# Side-chain substitutions in a minibinder against a PaaI family thioesterase

Target, a PaaI family thioesterase from a Solirubrobacterales bacterium: MSSARNGWGSPRTKTVRWYDPAIAKASAVTMPGREFLQAIIDGRVPPPPFAQLTGAELVSVGDGVAVFRCAPDESTYNPLGLVHGGVLCTLLDSAAGCAVHSQLPAGVGFSSIEIKVSFLRPANGATLEIEGRSLQVGRQIAFAEAHARTVDGKLVGHATTSLALLRPSQPE

Starting binder, 66 residues: VNLTKRERRAAAREARAIVEAVAKRRGEPIPKEILYGLMFYAAEGDPQIIPYIPTAVEGYFERKRQ

Co-folded model of the target and the binder:
Amino acid sequence: MSSARNGWGSPRTKTVRWYDPAIAKASAVTMPGREFLQAIIDGRVPPPPFAQLTGAELVSVGDGVAVFRCAPDESTYNPLGLVHGGVLCTLLDSAAGCAVHSQLPAGVGFSSIEIKVSFLRPANGATLEIEGRSLQVGRQIAFAEAHARTVDGKLVGHATTSLALLRPSQPE
Amino acid sequence: VNLTKRERRAAAREARAIVEAVAKRRGEPIPKEILYGLMFYAAEGDPQIIPYIPTAVEGYFERKRQ
């Protein structure tokens, strides 16, 4: 027995399962982004593994808007028993990115350049709704924002982000 | 995974061949943006998509028929 761990009780465990991310990636290339995101919502395309890790669920997609819901569990807590800020960053980044993706044609990809997050209230495991909005989709760069709210309407976090767009042409 | 220039070209050629074979069997062309996207992502060190290209392209044609 380890005396350093006396009184801690049994460790808690969490099982996370996911499908090969290449499945969804191949499908995403063949669809306009909004259709692809709707396919995830409808269970026709496997969700990304990170959604399984965080418990985030894409619940709706519109034209330049995407909404996630997430009830972060204790495996996401910081030392003070609050949802880790990095998890909120991840949720906000995902919602903003999906909002931009909803406005992209088939074959066009993207990646985040930067994200700025403001942590406005602590999150303590309450269910969050995370809404991303596309602000502008240019030729090379897109801009978006997102906010996270508790279901009773309290603003927990806000983000702005810019994304590089990748519009493949014929390879050499 | 970091691919050499030769490996990137080979992955792109393999992706193209698969897409063209499915399109020929279906008797319909596939849009160039989809073809180039699949070639690009296969070449960018993500050859793990290659086994899923046939199913993804078939799915495109099935959705188009609906």
């Amino acid at each position: 027995m380890s005396s350093a761990r006396n009184g801690w009780g049994s460790p808690r465990t969490k099982t996370v399962r996911w499908y090969d991310p290449a499945i969804a990636k191949a499908s995403a290339v063949t669809m306009p982004g909004r259709e692809f995101l709707q396919a995830i919502i409808d269970g026709r395309v496997p969700p990304p593994p990170f959604a399984q890790l965080t418990g985030a669920e894409l619940v709706s997609v519109g034209d330049g808007v995407a909404v996630f819901r997430c009830a972060p569990d204790e495996s996401t807590y910081n030392p003070l028993g609050l949802v880790h800020g990095g998890v909120l960053c991840t949720l906000l980044d995902s919602a903003a990115g999906c909002a931009v993706h909803s406005q992209l044609p088939a074959g066009v990809g993207f990646s985040s350049i930067e994200i700025k997050v403001s942590f406005l209230r602590p999150a303590n495991g309450a269910t969050l709704e995370i809404e991303g909005r596309s602000l502008q989709v240019g030729r090379q760069i897109a801009f978006a924002e997102a906010h996270a709210r508790t279901v009773d309407g309290k603003l927990v976090g806000h983000a702005t982000t810019s994304l590089a767009l990748l519009r493949p042409s014929q390879p050499e | 995974v970091n691919l050499t220039k030769r490996e990137r070209r080979a992955a792109a050629r393999e992706a193209r061949a698969i897409v063209e074979a499915v399109a020929k069997r279906r008797g319909e062309p596939i849009p160039k943006e989809i073809l180039y996207g699949l070639m690009f992502y296969a070449a960018e060190g993500d050859p793990q998509i290659i086994p899923y290209i046939p199913t993804a392209v078939e799915g495109y044609f099935e959705r188009k028929r609906q």

The site comprised a largely helical stretch of the target from Asp20 to Glu35, the segment from Ala106 to Gly109, and Leu166 to Pro171 near the C-terminus. The binder met it with helix 2, helix 3 and the loop between them. No binding was measured; all structures and outcomes here were computed.

Variant 1. Gly37→Met/Phe40→Tyr appeared to improve predicted binding greatly. In binder helix 2, Gly37 had only grazed the target, whereas methionine reached target Val29, Gly107, Val108, Leu166 and Pro168, plausibly filling a mostly nonpolar hollow. Tyr40 kept the phenylalanine's contacts with target Leu166 and Pro168. The pair became the running best.

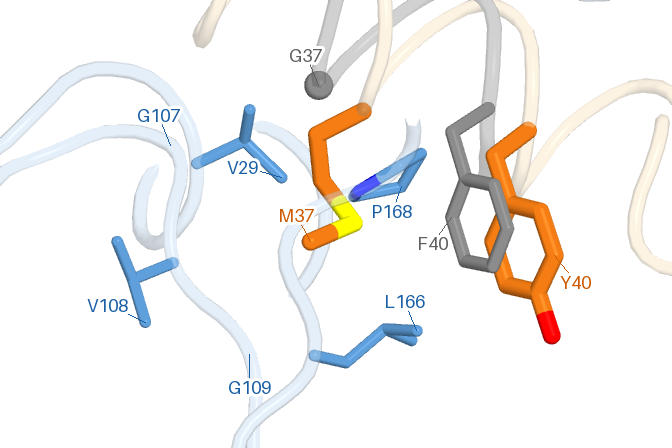
Gly37→Met/Phe40→Tyr near target Val29, Val108, Leu166 and Pro168, with old side chains gray, new ones orange and target residues blue. Dashes in these pictures mark polar contacts in a single prediction; only those that persist from model to model count as bonds in the text.

Variant 2. The predicted change in binding for Tyr36→Leu/Leu38→Tyr/Tyr40→Met was a large decrease. Tyr38 added a hydrogen bond to the backbone of target Ala26, but Leu36 gave up target Ser169 and Gln170, and Met40 made no lasting contact. Losing both rings along the target's C-terminal segment may have outweighed the gain.

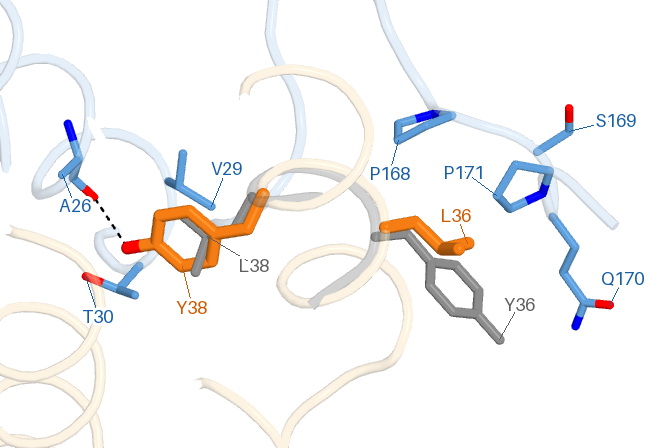
Tyr36→Leu and Leu38→Tyr with target Ala26, Val29, Thr30 and Pro168 to Pro171.

Variant 3. What Tyr41→Asp did to predicted binding, relative to the running best, was reduce it. The helix 2 tyrosine had lain against target Lys25 and Val29. Aspartate touched only the lysine and formed no salt bridge, so its charge apparently could not replace the ring's nonpolar surface.

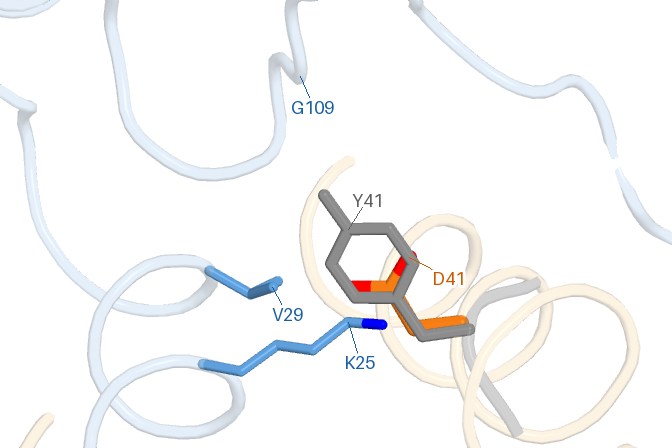
Tyr41→Asp with target Lys25, Val29 and Gly109.

Variant 4. Leu38→Met/Glu44→Gln/Pro54→Ala was of interest because it improved modelled binding. Met38 kept target Val29 and also reached Ala26, while binder Tyr60 settled against target Thr30. Positions 44 and 54 had no stable target contact before or after, although replacing a proline may have steadied helix 3. Their separate effects were unresolved, and all three were carried forward.

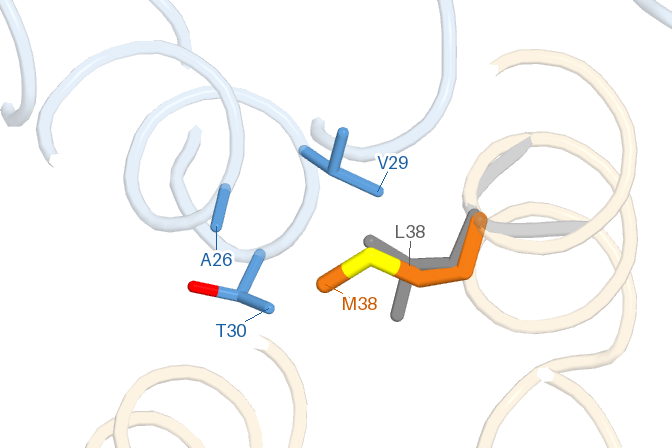
Leu38→Met with target Ala26, Val29 and Thr30.

Variant 5. Per the model, Glu33→Lys/Tyr36→Met lowered affinity sharply. Position 33, in helix 2, only skimmed the target with either charge. Met36 lost the tyrosine's contact with target Ser169, and binder Met39 and Tyr40 lost target Pro171 and Pro168, respectively. This suggested a looser hold on the C-terminal segment.

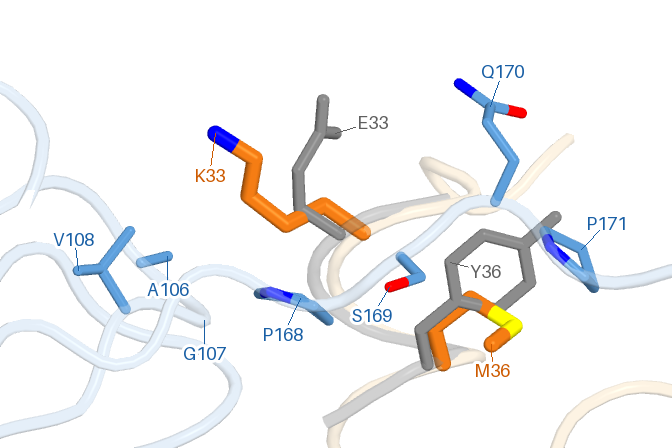
Glu33→Lys/Tyr36→Met with target Ala106 to Val108 and Pro168 to Pro171.

Variant 6. The computed verdict on Met37→Val/Ile49→Leu was strongly detrimental. The binder could not be placed reliably, so the new contacts were unknown. Short, branched valine probably could not span the surface Met37 had covered, but the loop substitution, where Ile49 had touched target Lys25 and Ala26, may also have mattered.

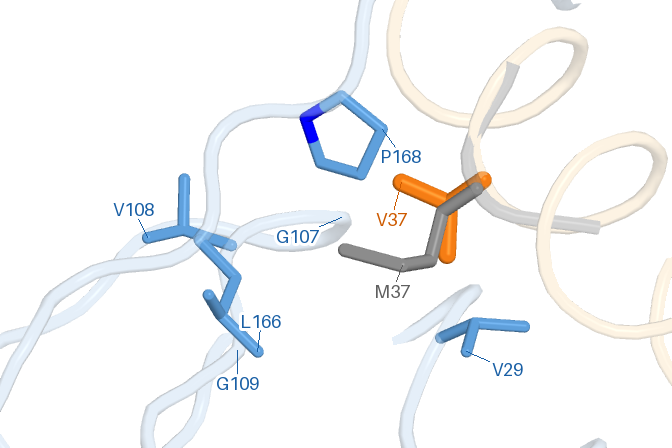
Met37→Val with target Val29, Gly107 to Gly109, Leu166 and Pro168.

Variant 7. Gln48→Asp appeared to improve predicted binding. This loop position only brushed target Ala22 in either form, so its own contacts did not explain the gain. Nearby, binder Gln44 gained a hydrogen bond to target Lys25, and Pro47 came against target Pro21 and Ala22. Binder Asp46 lost its salt bridge to Lys25, and Ile49 left target Ala26. The loop may have settled into a better fit, and Asp48 joined the running best.

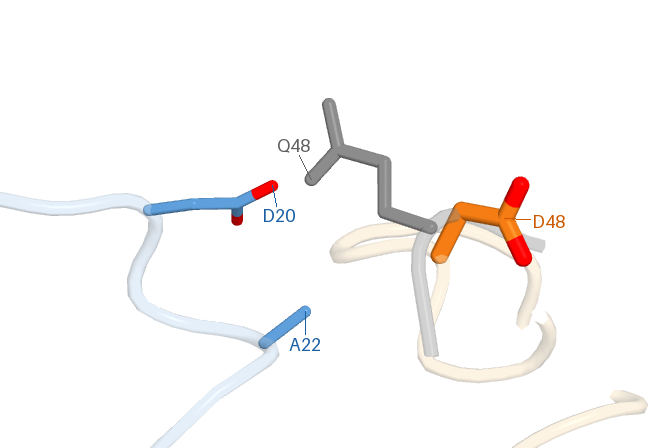
Gln48→Asp with target Asp20 and Ala22.

Variant 8. The predicted change for Tyr41→Arg/Arg63→His was a large decrease in binding. Arg41 lost target Val29 and set a positive charge beside target Lys25. In helix 3, Arg63 had hydrogen-bonded to the backbone and side chain of target Thr30, touched Met31 and formed a salt bridge with Glu35. The shorter histidine reached only Glu35, with a hydrogen bond.

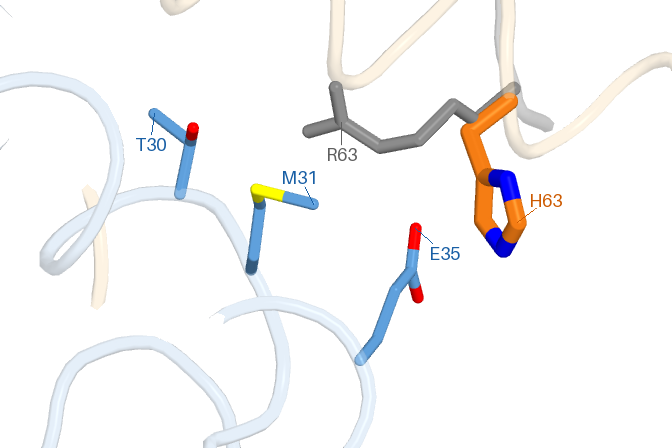
Arg63→His with target Thr30, Met31 and Glu35.

Variant 9. What Tyr52→Ile did to modelled binding was reduce it greatly. The helix 3 tyrosine had hydrogen-bonded to target Asp20 and covered Ala22 and Ile23. Isoleucine, lacking both ring and hydroxyl, touched only Ala22 and Ala26. Binder Asp48 also ended up near target Asp20, a likely repulsion, and the Gln44 hydrogen bond was lost, although binder Asp46 regained its salt bridge.

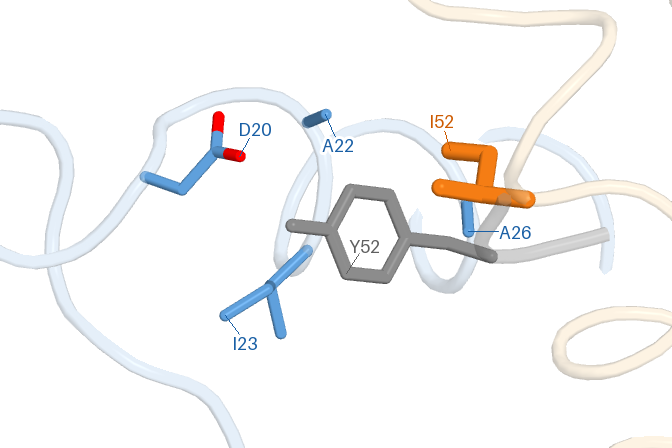
Tyr52→Ile with target Asp20, Ala22, Ile23 and Ala26.

Variant 10. Ile49→Trp was notable because it severely impaired predicted binding. Tryptophan kept target Lys25 and traded Ala22 for Ala26, while binder Met38 lost Ala26, Gln44 lost its hydrogen bond and Pro47 left target Pro21. The indole was probably too bulky for this spot between the loop and the target helix.

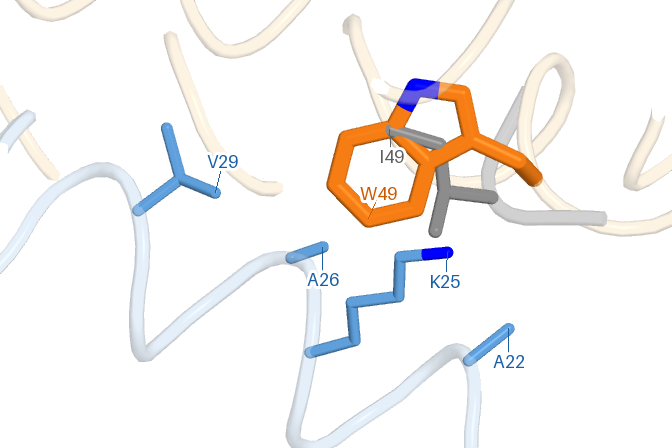
Ile49→Trp with target Ala22, Lys25, Ala26 and Val29.

Variant 11. Per the model, Ile34→Asp/Met38→Leu lowered affinity greatly, and no trustworthy pose emerged. Ile34, in helix 2, had rested on target Val29, Thr30 and Ala106, a largely nonpolar patch where a carboxylate would be costly to bury. Leu38 had been tolerated in earlier designs, making aspartate the likelier cause, though it was not tested alone.

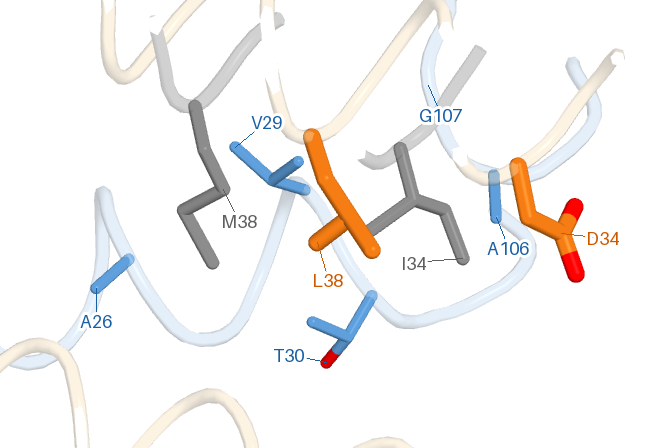
Ile34→Asp/Met38→Leu laid onto the earlier design's pose, with target Ala26, Val29, Thr30 and Ala106.

Variant 12. The computed verdict on Ile34→Tyr/Tyr36→Ile/Pro47→Val was strongly detrimental. Tyr34 lost target Val29, and Val47 lost target Pro21. Ile36 only touched target Gln170, without the tyrosine's hydrogen bond to it or its contacts with Pro168 and Ser169. Binder Met37 also left target Val29, Val108 and Leu166, suggesting that helix 2 had shifted.

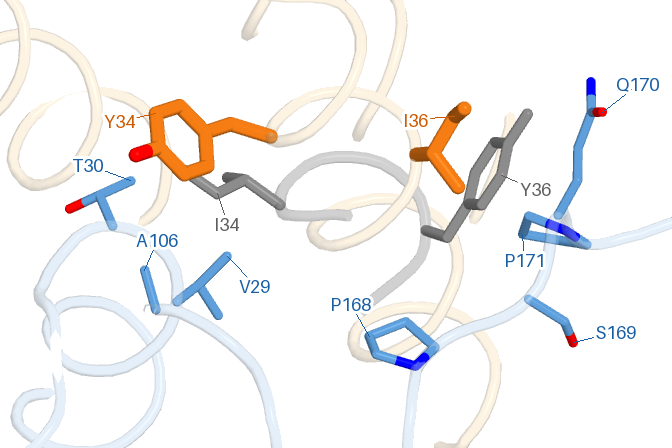
Ile34→Tyr and Tyr36→Ile with target Val29, Thr30, Ala106 and Pro168 to Pro171.

Variant 13. Tyr41→Phe/Val57→Thr/Arg63→Trp appeared to impair predicted binding greatly. Phe41 preserved the contacts with target Lys25 and Val29, and position 57 in helix 3 stayed marginal. Trp63 leaned on target Pro32 and Glu35 but made none of the arginine's hydrogen bonds or its salt bridge, the most evident loss. The Gln44 hydrogen bond also disappeared.

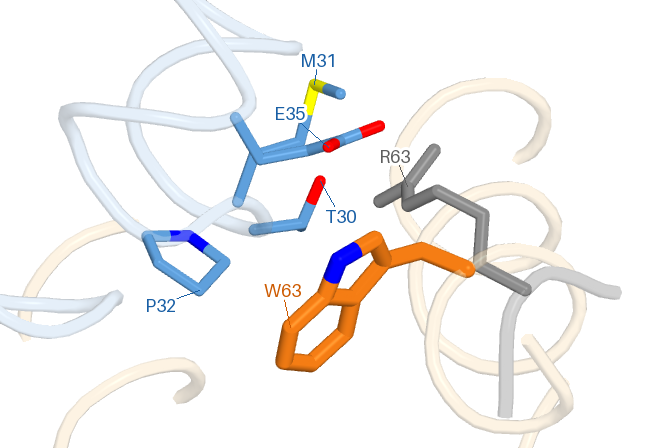
Arg63→Trp with target Thr30, Met31, Pro32 and Glu35.

Variant 14. The predicted change for Glu33→Gln/Asp48→Leu was a large decrease in binding. Gln33 came against target Gly107, and Leu48 remained at the fringe of target Ala22. The contacts that had arrived with Asp48 were undone: binder Gln44 lost its hydrogen bond, Pro47 left target Pro21 and Ala22, and Asp46 paired with target Lys25 again. This was consistent with an indirect role for Asp48.

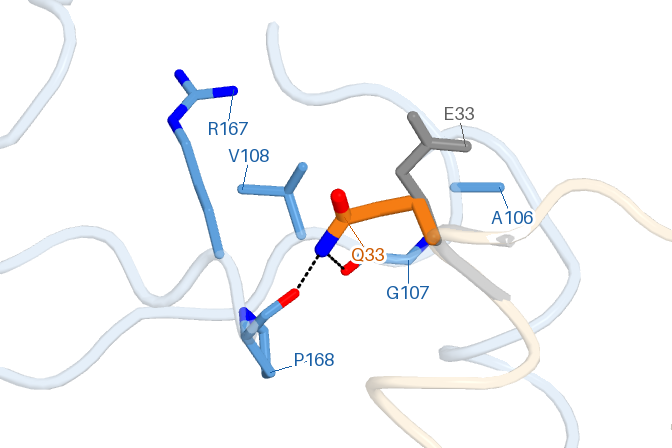
Glu33→Gln with target Ala106 to Val108, Arg167 and Pro168.

Variant 15. What Tyr41→Asp did to predicted binding, relative to the newer running best, was reduce it greatly. As in variant 3, contact with target Val29 was lost. This time binder Gln44 and Pro47 also let go of target Lys25, and Pro47 of Pro21, which may explain the larger penalty.

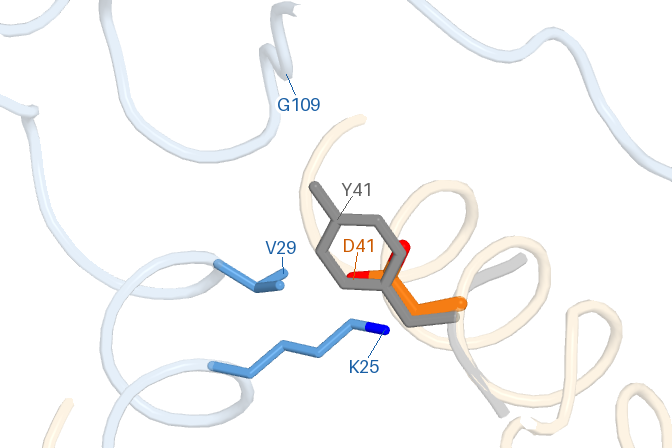
Tyr41→Asp with target Lys25, Val29 and Gly109.

Variant 16. Tyr41→Ile/Pro47→Trp was of interest because it severely impaired modelled binding. Isoleucine, though nonpolar, missed target Val29, suggesting that position 41 needed a ring's reach. Trp47 kept target Lys25 but lost the proline's contacts with Pro21 and Ala22, and the Gln44 hydrogen bond was again absent.

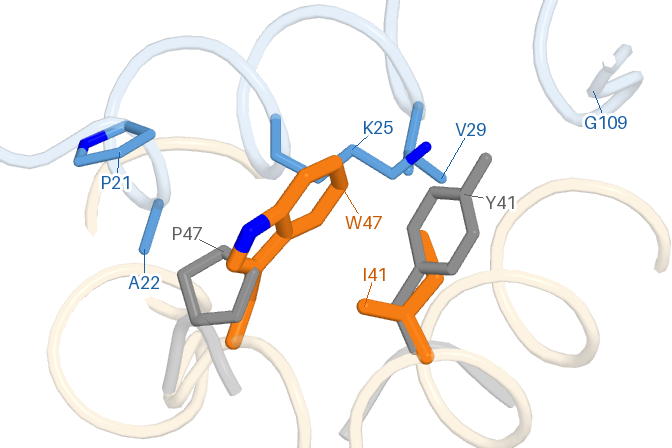
Tyr41→Ile/Pro47→Trp with target Pro21, Ala22, Lys25 and Val29.

Variant 17. Per the model, Met37→Ala lowered affinity. Alanine retained target Gly107 but lost Val29, Val108, Leu166 and Pro168, and binder Gln44 lost its hydrogen bond. This single substitution showed that methionine contributed to the prediction in its own right, presumably through its nonpolar reach.

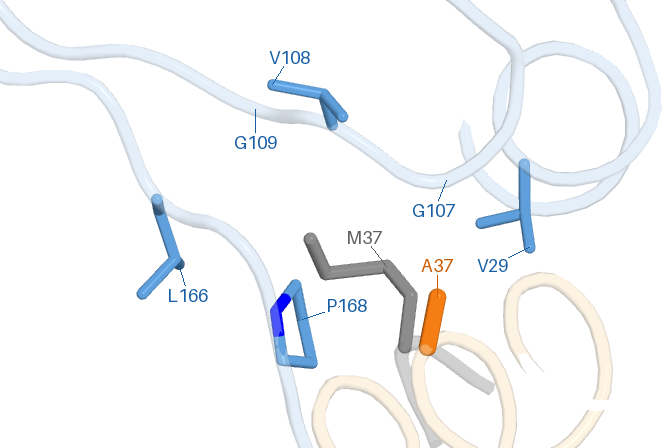
Met37→Ala with target Val29, Gly107 to Gly109, Leu166 and Pro168.

The best design overall was variant 7, carrying Gly37→Met/Leu38→Met/Phe40→Tyr/Glu44→Gln/Gln48→Asp/Pro54→Ala. It was predicted to bind far better than the start, with a confidently modelled interface.

Final binder: VNLTKRERRAAAREARAIVEAVAKRRGEPIPKEILYMMMYYAAQGDPDIIPYIATAVEGYFERKRQ

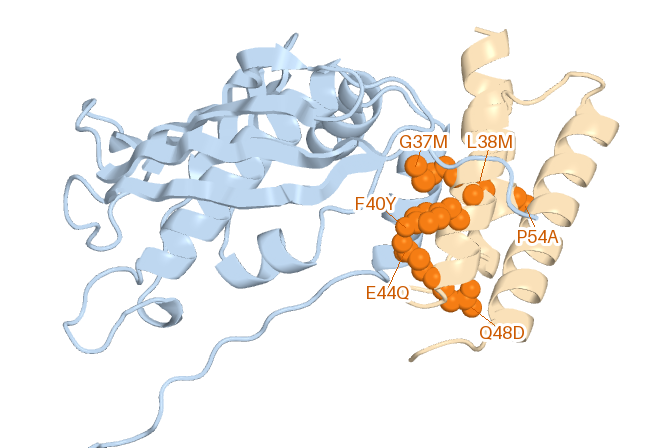
The whole final complex, with the target pale blue, the binder pale orange and side chains that differ from the start as orange spheres.

On helix 2, the predictions favored a long, flexible, nonpolar side chain at binder position 37, bridging target Val29, Val108, Leu166 and Pro168, with nonpolar Ile34 and Met38 also on Val29. They favored aromatic rings at binder 36 and 40 along the target's C-terminal segment, and at 41 across target Lys25 and Val29. On helix 3, they favored Tyr52 to hydrogen-bond with target Asp20 and Arg63 to engage target Thr30 and Glu35. Between the helices, compact Pro47 and Ile49 fitted the target helix, while Asp48 seemed to help indirectly, accompanied by the hydrogen bond from binder Gln44 to target Lys25.

The clearest things to avoid in the predictions were a much shorter side chain at binder 37, aspartate at 41, tryptophan at 49 and isoleucine in place of Tyr52. Charge or extra bulk at 34 and replacement of Tyr36, Tyr40, Pro47, Asp48 or Arg63 also fared poorly, but were seen only alongside other substitutions.